Editing a nanobody against a Lokiarchaeota PAS domain-containing protein

The surface covered by the nanobody combined a largely hydrophobic patch of beta strands with helices and loops rich in polar and charged side chains. It belonged to the target, a PAS domain-containing protein from a Candidatus Lokiarchaeota archaeon. All structures and binding effects here were computed, and only experiments could confirm them.

Target sequence: MGKNNINIEFFRGIIESIPAEIVIIDNNHKILLANKFAREKYSNSSPQLREGNSIFACHKNEKSHQIIQNAYDEIKKGKDRVYIYNSDETGKPAYLIAVRDSERNILGYYEWFE

Starting nanobody: QVQLQESGGGLVQAGGSLRLSCTYSGQISSIYAMGWFRQAPGKERETVATINWGGTYTQYADAVKGRFTISRDNAKDTVYLEMNSLKPEDTAVYYCASFEYYPLADPDKNWGQGTQVTVSS

Folding the sequences together gives this model.
């Protein structure tokens, strides 16, 4: 029995409690999770934030899809943080952030607003 | 399609107050946030304030913090911008906008026609 028993429930609790929007997306561009802040902020769009839904089903414009694909290509080349656009909502930069395992394999990504 | 109509602009003396209104209608189920933007002569359009659909999260440009308040009235399908302690540099055309769908990279937006606010010294 391990004394430092950090499990998946503990990690989910950490992400859930972060006071910023977190939507984690996998390598197939499907939503893995949306934390509490994100679900509350985007409550009108909550059904679209469900685990398993494609992020491209949430966007109808091709420019947005291309921005995401280009940034993901940079992540595949090894970048951990890729600038994507200035958010009209905040007036500040937004980035795609890579999620990697200890061997630096890509597990997914998320958008981060400054 | 979402339709937006601004009102409440006008001429006001420095130090005065105005309330802008933006009524929205149409396919509103896709809206996750709304906001006010402004464009002064010779300048680019800039964010003034935003509010999420649920009304629990607001953001303000630094230049207007403490003076402007964004709010939403679901019963009237209206977003307001209360502008207090107005300064000549607040002079601009003010636009209402709705943000649609989840905002992963350049979300879809709809814009109103704008309303002029002029602040004289």
């Amino acid at each position: 029995m391990g004394k430092n028993n950090i499990n998946i429930e503990f990690f989910r609790g950490i992400i859930e409690s972060i006071p910023a929007e977190i939507v984690i997306i996998d390598n197939n561009h499907k939503i893995l999770l949306a934390n509490k802040f994100a679900r509350e902020k985007y409550s009108n769009s909550s059904p679209q934030l469900r685990e398993g839904n494609s992020i491209f089903a949430c966007h109808k414009n091709e420019k947005s899809h291309q921005i995401i694909q280009n940034a993901y290509d940079e992540i595949k080349k090894g970048k951990d943080r890729v600038y994507i656009y200035n958010s009209d909502e905040t007036g500040k930069p937004a980035y795609l952030i890579a999620v990697r395992d200890s061997e630096r394999n890509i597990l997914g990504y998320y958008e981060w607003f400054e | 399609q979402v339709q937006l109509q601004e009102s409440g602009g006008g001429l006001v003396q420095a130090g005065g107050s105005l309330r802008l209104s933006c009524t929205y209608s149409g396919q509103i189920s896709s809206i996750y946030a709304m906001g006010w933007f402004r464009q002064a002569p010779g300048k680019e359009r800039e964010t003034v304030a935003t509010i999420n659909w649920g009304g629990t999260y607001t953001q303000y440009a630094d230049a207007v913090k403490g003076r402007f308040t964004i709010s939403r009235d679901n019963a009237k399908d209206t977003v307001y911008l209360e502008m207090n302690s107005l300064k000549p540099e607040d002079t601009a055309v003010y636009y209402c906008a709705s943000f649609e769908y989840y905002p992963l990279a350049d979300p879809d937006k709809n814009w109103g026609q704008g309303t002029q606010v002029t602040v004289s010294s």

In the starting model, the binder's CDR3 placed L104 against target I25, I55, I68 and E111. The CDR1 backbone hydrogen-bonded to target N44, which also lay against W53 of CDR2, and binder K109 formed a salt bridge with target D88.

The first mutant, Y102->G + D106->E in CDR3, had higher predicted affinity than the start. Binder Y102 had rested against target V23, Y42 and L49. Glycine only brushed the surface, while neighboring binder P103 gained contact with target L49, so removing the ring may have let the loop settle differently. Binder E106 stayed against target Y85 and near the like charge of D88, but lost the aspartate's salt bridge to K63 and backbone bond to N61. Both edits were carried forward as the working design, their separate effects unknown.

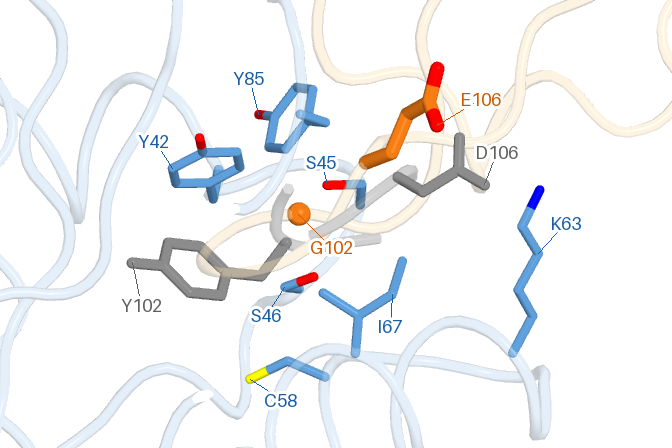
Y102->G + D106->E near target Y42, K63 and Y85, with old side chains in gray, new ones in orange and target residues in blue. Throughout, dashed lines are the polar contacts of just the one model drawn; the text follows the consensus of the predictions, so the two can differ.

With P103->R + L104->F in CDR3, predicted affinity was much lower than for the working design. Binder P103 had nestled against target V23, Y42, L49 and I55. Arginine kept only Y42 of these, forming salt bridges with target E21 and E89 but approaching positive K41. Binder F104 retained most of leucine's contacts, though not target V23. The new charge pairs probably could not repay the lost hydrophobic fit, and neither edit was kept.

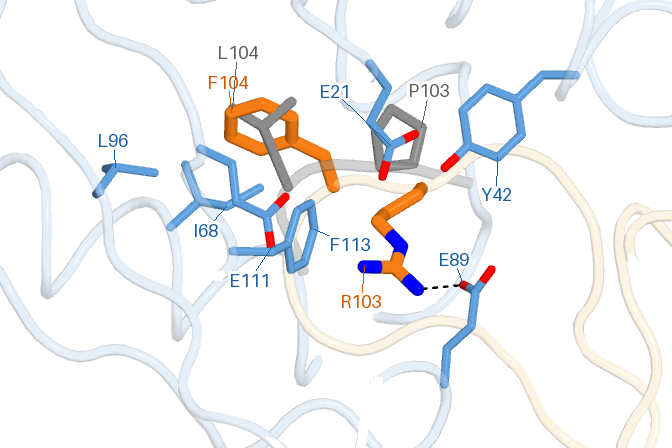
P103->R + L104->F among target E21, Y42, I68, E89 and E111.

Y101->L + G102->S, also in CDR3, was predicted to be very harmful and was dropped. Binder L101 still lay against target K60 but lacked the tyrosine's backbone bond to H59, while binder S102 gained a backbone bond to target Y42. Further along, binder L104 lost target V23, I68 and L96, suggesting that the pair had unseated the loop's hydrophobic anchor.

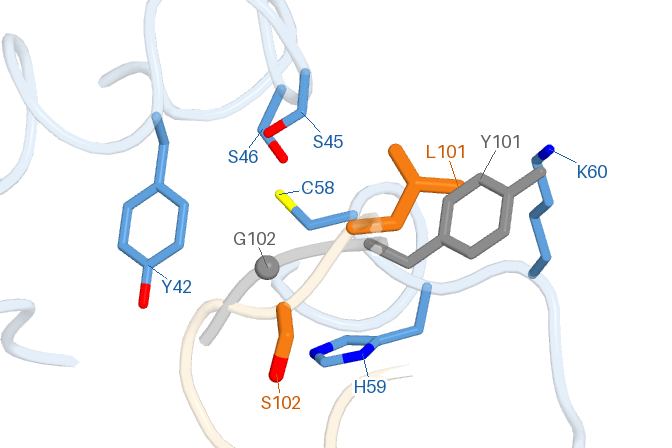
Y101->L + G102->S beside target Y42, H59 and K60.

Combining W53->L in CDR2 with G102->N in CDR3 lowered predicted affinity. Leucine only grazed target N44, where the tryptophan had packed, and binder I28 and S29 lost their backbone bonds to that residue. Binder N102 gained contact with target H59, apparently too little compensation. The working design stayed as it was.

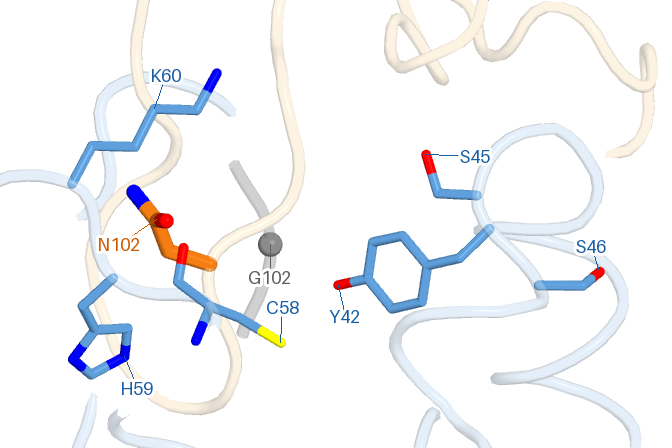
G102->N with target Y42, C58, H59 and K60.

For W53->R + E106->G, predicted affinity fell sharply, and the pair was discarded. The edits removed the side chains that had met target N44 and Y85, respectively. The mutant could not be placed reliably on the target, leaving no new contacts to explain the result.

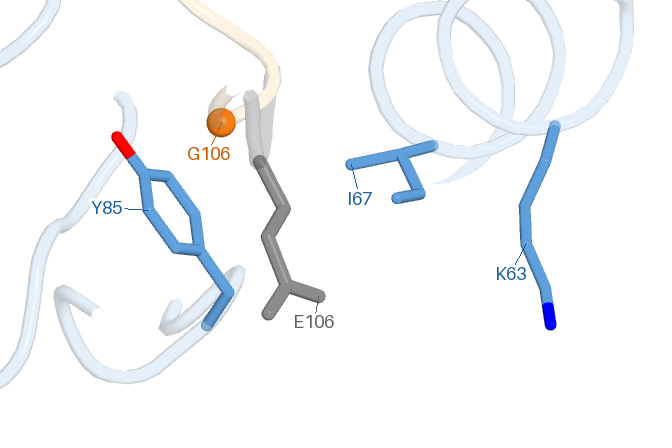
E106->G near target K63, I67 and Y85.

The mutant W53->R + Y101->G had lower predicted affinity and was set aside. Binder R53 scarcely reached target N44, and binder I28, S29 and I31 all lost their backbone bonds to it. Binder position 101 exchanged contacts with target H59 and K60 for a backbone bond to S45. As with leucine at 53, the losses suggested that the broad tryptophan ring helped hold target N44 against CDR1.

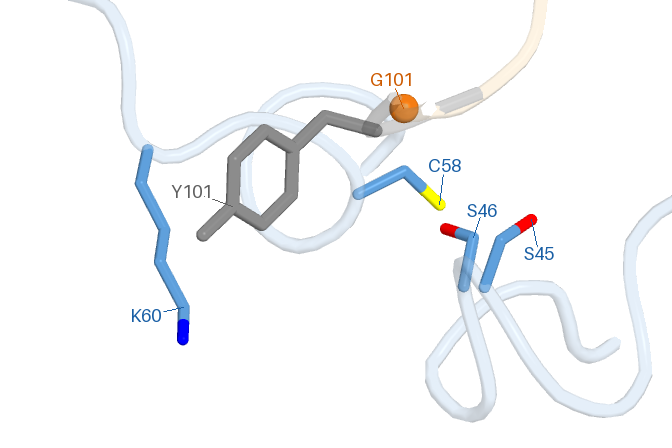
Y101->G beside target S45, S46, C58 and K60.

I31->V + D108->L, in CDR1 and CDR3, was predicted to be harmless but brought no gain, so it was not adopted. Valine preserved the bond to target N44, as might be expected of a contact made through the backbone. Binder L108 lost the aspartate's hydrogen bond to target N61, which therefore seemed dispensable here.

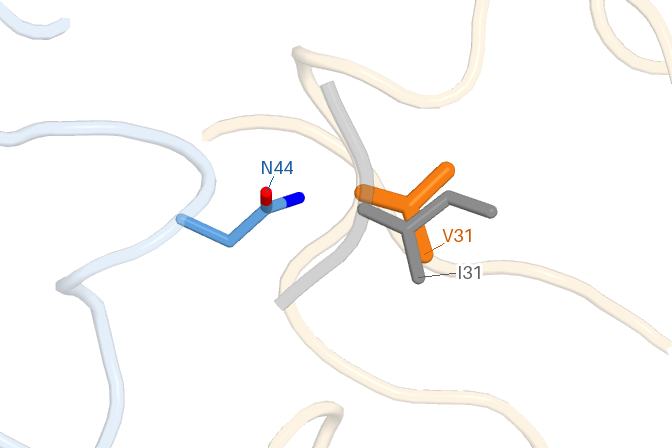
I31->V next to target N44.

Predicted affinity for I31->T + W53->Y was much lower, and the binder shifted on the target. Binder T31 lost the backbone bond to target N44 and only skimmed S45, while binder Y53 found no lasting contact. The bonds from binder I28 and S29 to target N44 also disappeared. Either a smaller ring at 53 or a polar side chain at 31 could have disturbed this cluster. Both edits were rejected.

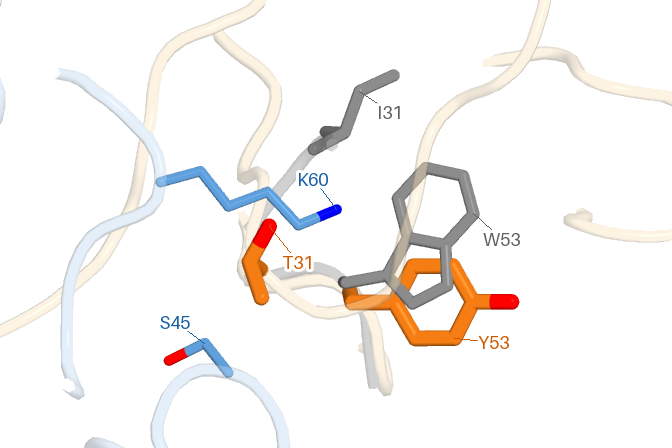
I31->T + W53->Y near target S45 and K60, with the old binder laid onto the new pose.

P103->R + L104->V was predicted to be strongly harmful and was not kept. The original residues had together covered a hydrophobic patch including target V23, L49, I55, I68 and L96. No trustworthy pose emerged, but a long charged side chain beside a shortened one plausibly fitted that patch poorly.

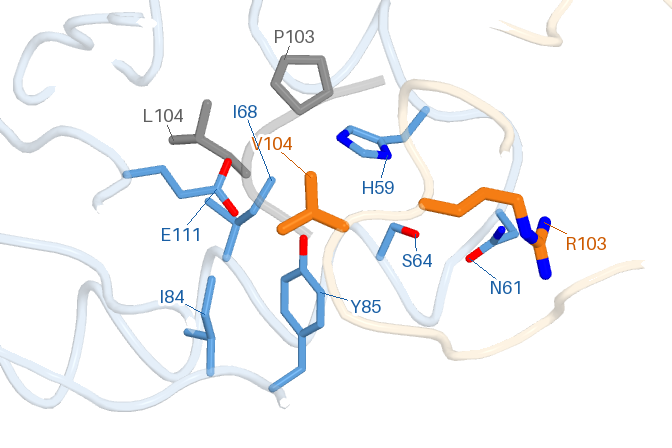
P103->R + L104->V laid onto the earlier design's pose, near target H59, I68, Y85 and E111.

Y57->L + F99->I, in CDR2 and CDR3, raised predicted affinity. Leucine preserved the tyrosine's contact with target F37. Binder F99 had lain against target D88 and E89, whereas isoleucine made only glancing contact with D88. Elsewhere, binder Q59 reached target E89 and binder Y101 gained a backbone bond to target S45, although CDR1 lost hydrogen bonds to target N44 and E89. These exchanges did not clearly explain the gain. Both edits entered the working design.

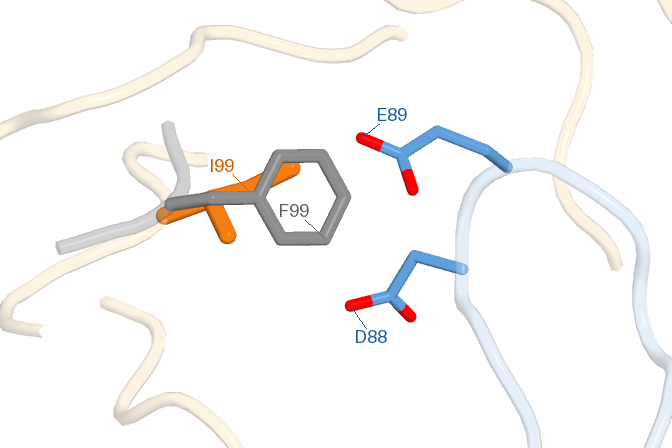
F99->I beside target D88 and E89.

Against that design, Y101->R + E106->G gave far lower predicted affinity and was abandoned. Binder Y101 had made backbone bonds to target S45 and S46 and leaned on K60 and N61, while binder E106 had met target Y85. The model gave no dependable placement. Charge repulsion near target K60, or extra loop flexibility from glycine, remained guesses.

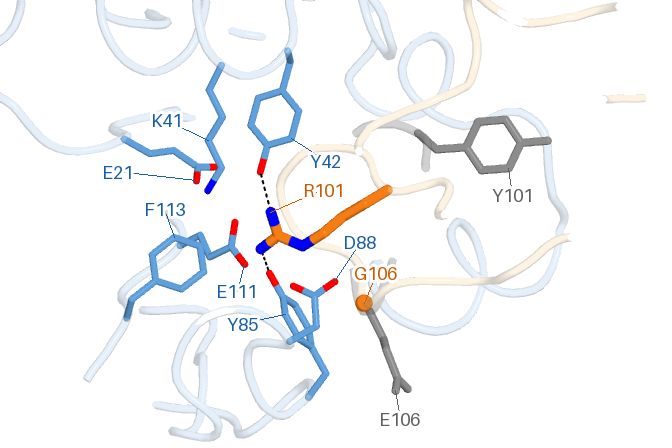
Y101->R + E106->G with target E21, K41, Y42, Y85 and D88.

L57->W + D108->S caused a large drop in predicted affinity and was also discarded. Binder L57 had touched target F37, and binder D108 had bonded to target N61, but the mutant's pose was too uncertain to read. Since losing that bond had been tolerated earlier, tryptophan's bulk was a reasonable suspect, though serine could not be excluded.

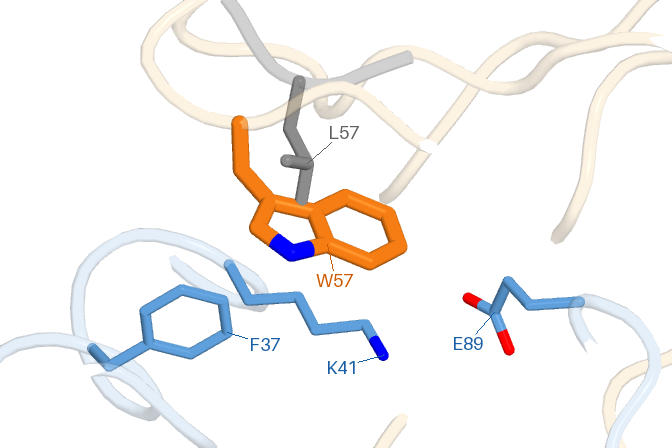
L57->W near target F37, K41 and E89.

L57->Y + Y101->G left predicted affinity about the same, and the working design stood. The restored tyrosine met target F37 as leucine had. Binder G101 kept the backbone bond to target S45 while giving up S46, K60 and N61. The ring at 101 thus appeared unnecessary, unless the two edits offset each other.

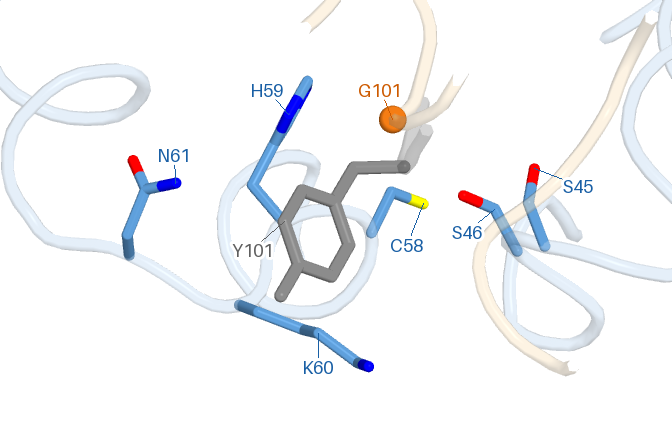
Y101->G among target S45, S46, K60 and N61.

A33->L + Y101->G was predicted to be helpful. In CDR1, binder A33 had made no consistent contact, whereas leucine reached target K41 and E89, whose side chains offer nonpolar stems beneath their charged tips. Binder G101 again held target S45 through its backbone, and binder S29 gained a hydrogen bond to target K60, which Y101 had previously touched. Comparison with the preceding mutant pointed toward L33, although that mutant also differed at 57. Both edits joined the working design.

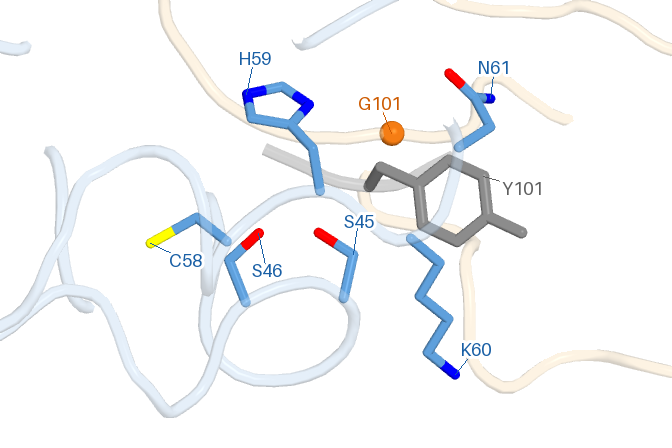
Y101->G with target S45, H59, K60 and N61.

With S29->R + G102->S, predicted affinity was much lower, and neither edit was retained. Binder R29 traded the serine's hydrogen bond to target K60 for a backbone bond to N44. Binder S102 pressed against target C58 and H59, which glycine had only brushed, and bonded to the C58 backbone. Meanwhile binder Y32, L33 and T47 lost contact with target S45, K41 and E89, respectively, so local gains may have cost fit elsewhere.

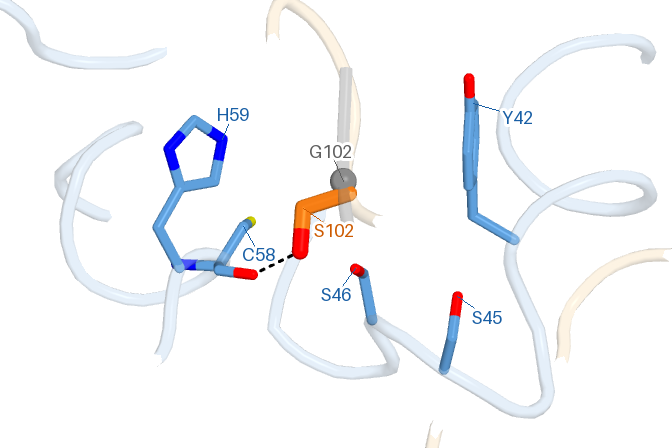
G102->S beside target Y42, C58 and H59.

W53->S + P103->Q was predicted to be severely harmful and was dropped. It replaced the ring against target N44 and the proline against target V23, Y42 and L49 with polar side chains. No reliable complex was obtained, so lost packing at either site was only a possible explanation.

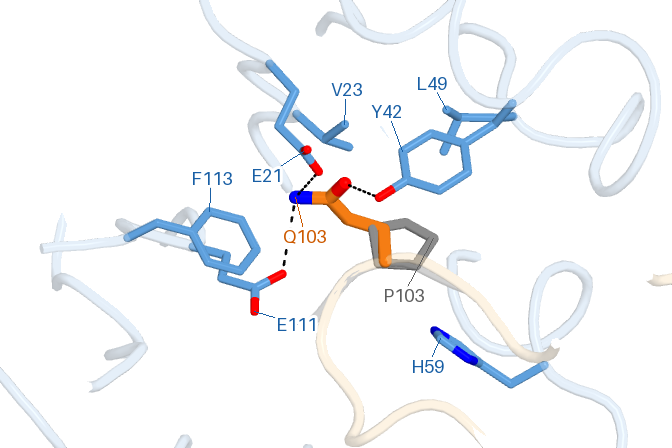
P103->Q among target V23, Y42, L49 and H59.

The best design overall carried A33->L + Y57->L + F99->I + Y101->G + Y102->G + D106->E. Its predicted affinity was much higher than that of the start, and its interface was modelled with confidence.

Final nanobody: QVQLQESGGGLVQAGGSLRLSCTYSGQISSIYLMGWFRQAPGKERETVATINWGGTLTQYADAVKGRFTISRDNAKDTVYLEMNSLKPEDTAVYYCASIEGGPLAEPDKNWGQGTQVTVSS

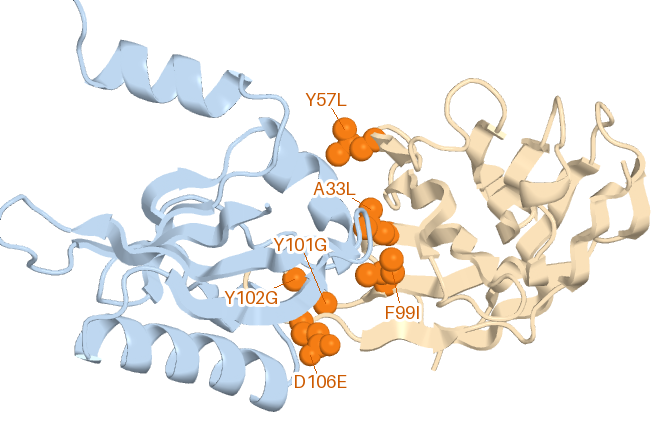
The final complex, with the target in pale blue, the binder in pale orange and side chains that differ from the start as orange spheres.

For this target, the predictions favored a CDR3 with proline at 103 and leucine at 104 on the hydrophobic patch, preceded by glycines at 101 and 102. They favored binder W53 beside target N44, together with backbone bonds from CDR1, and medium-sized aliphatic side chains at binder 33, 57 and 99. Binder E106 against target Y85 and binder K109 paired with target D88 remained part of the interface, while binder 108 tolerated leucine. Because edits came in pairs, these single-position preferences were inferences. On the same footing, the predictions favored avoiding replacements for binder W53 or L104, polar or charged residues at 103, serine or asparagine at 102, glycine at 106 and tryptophan at 57.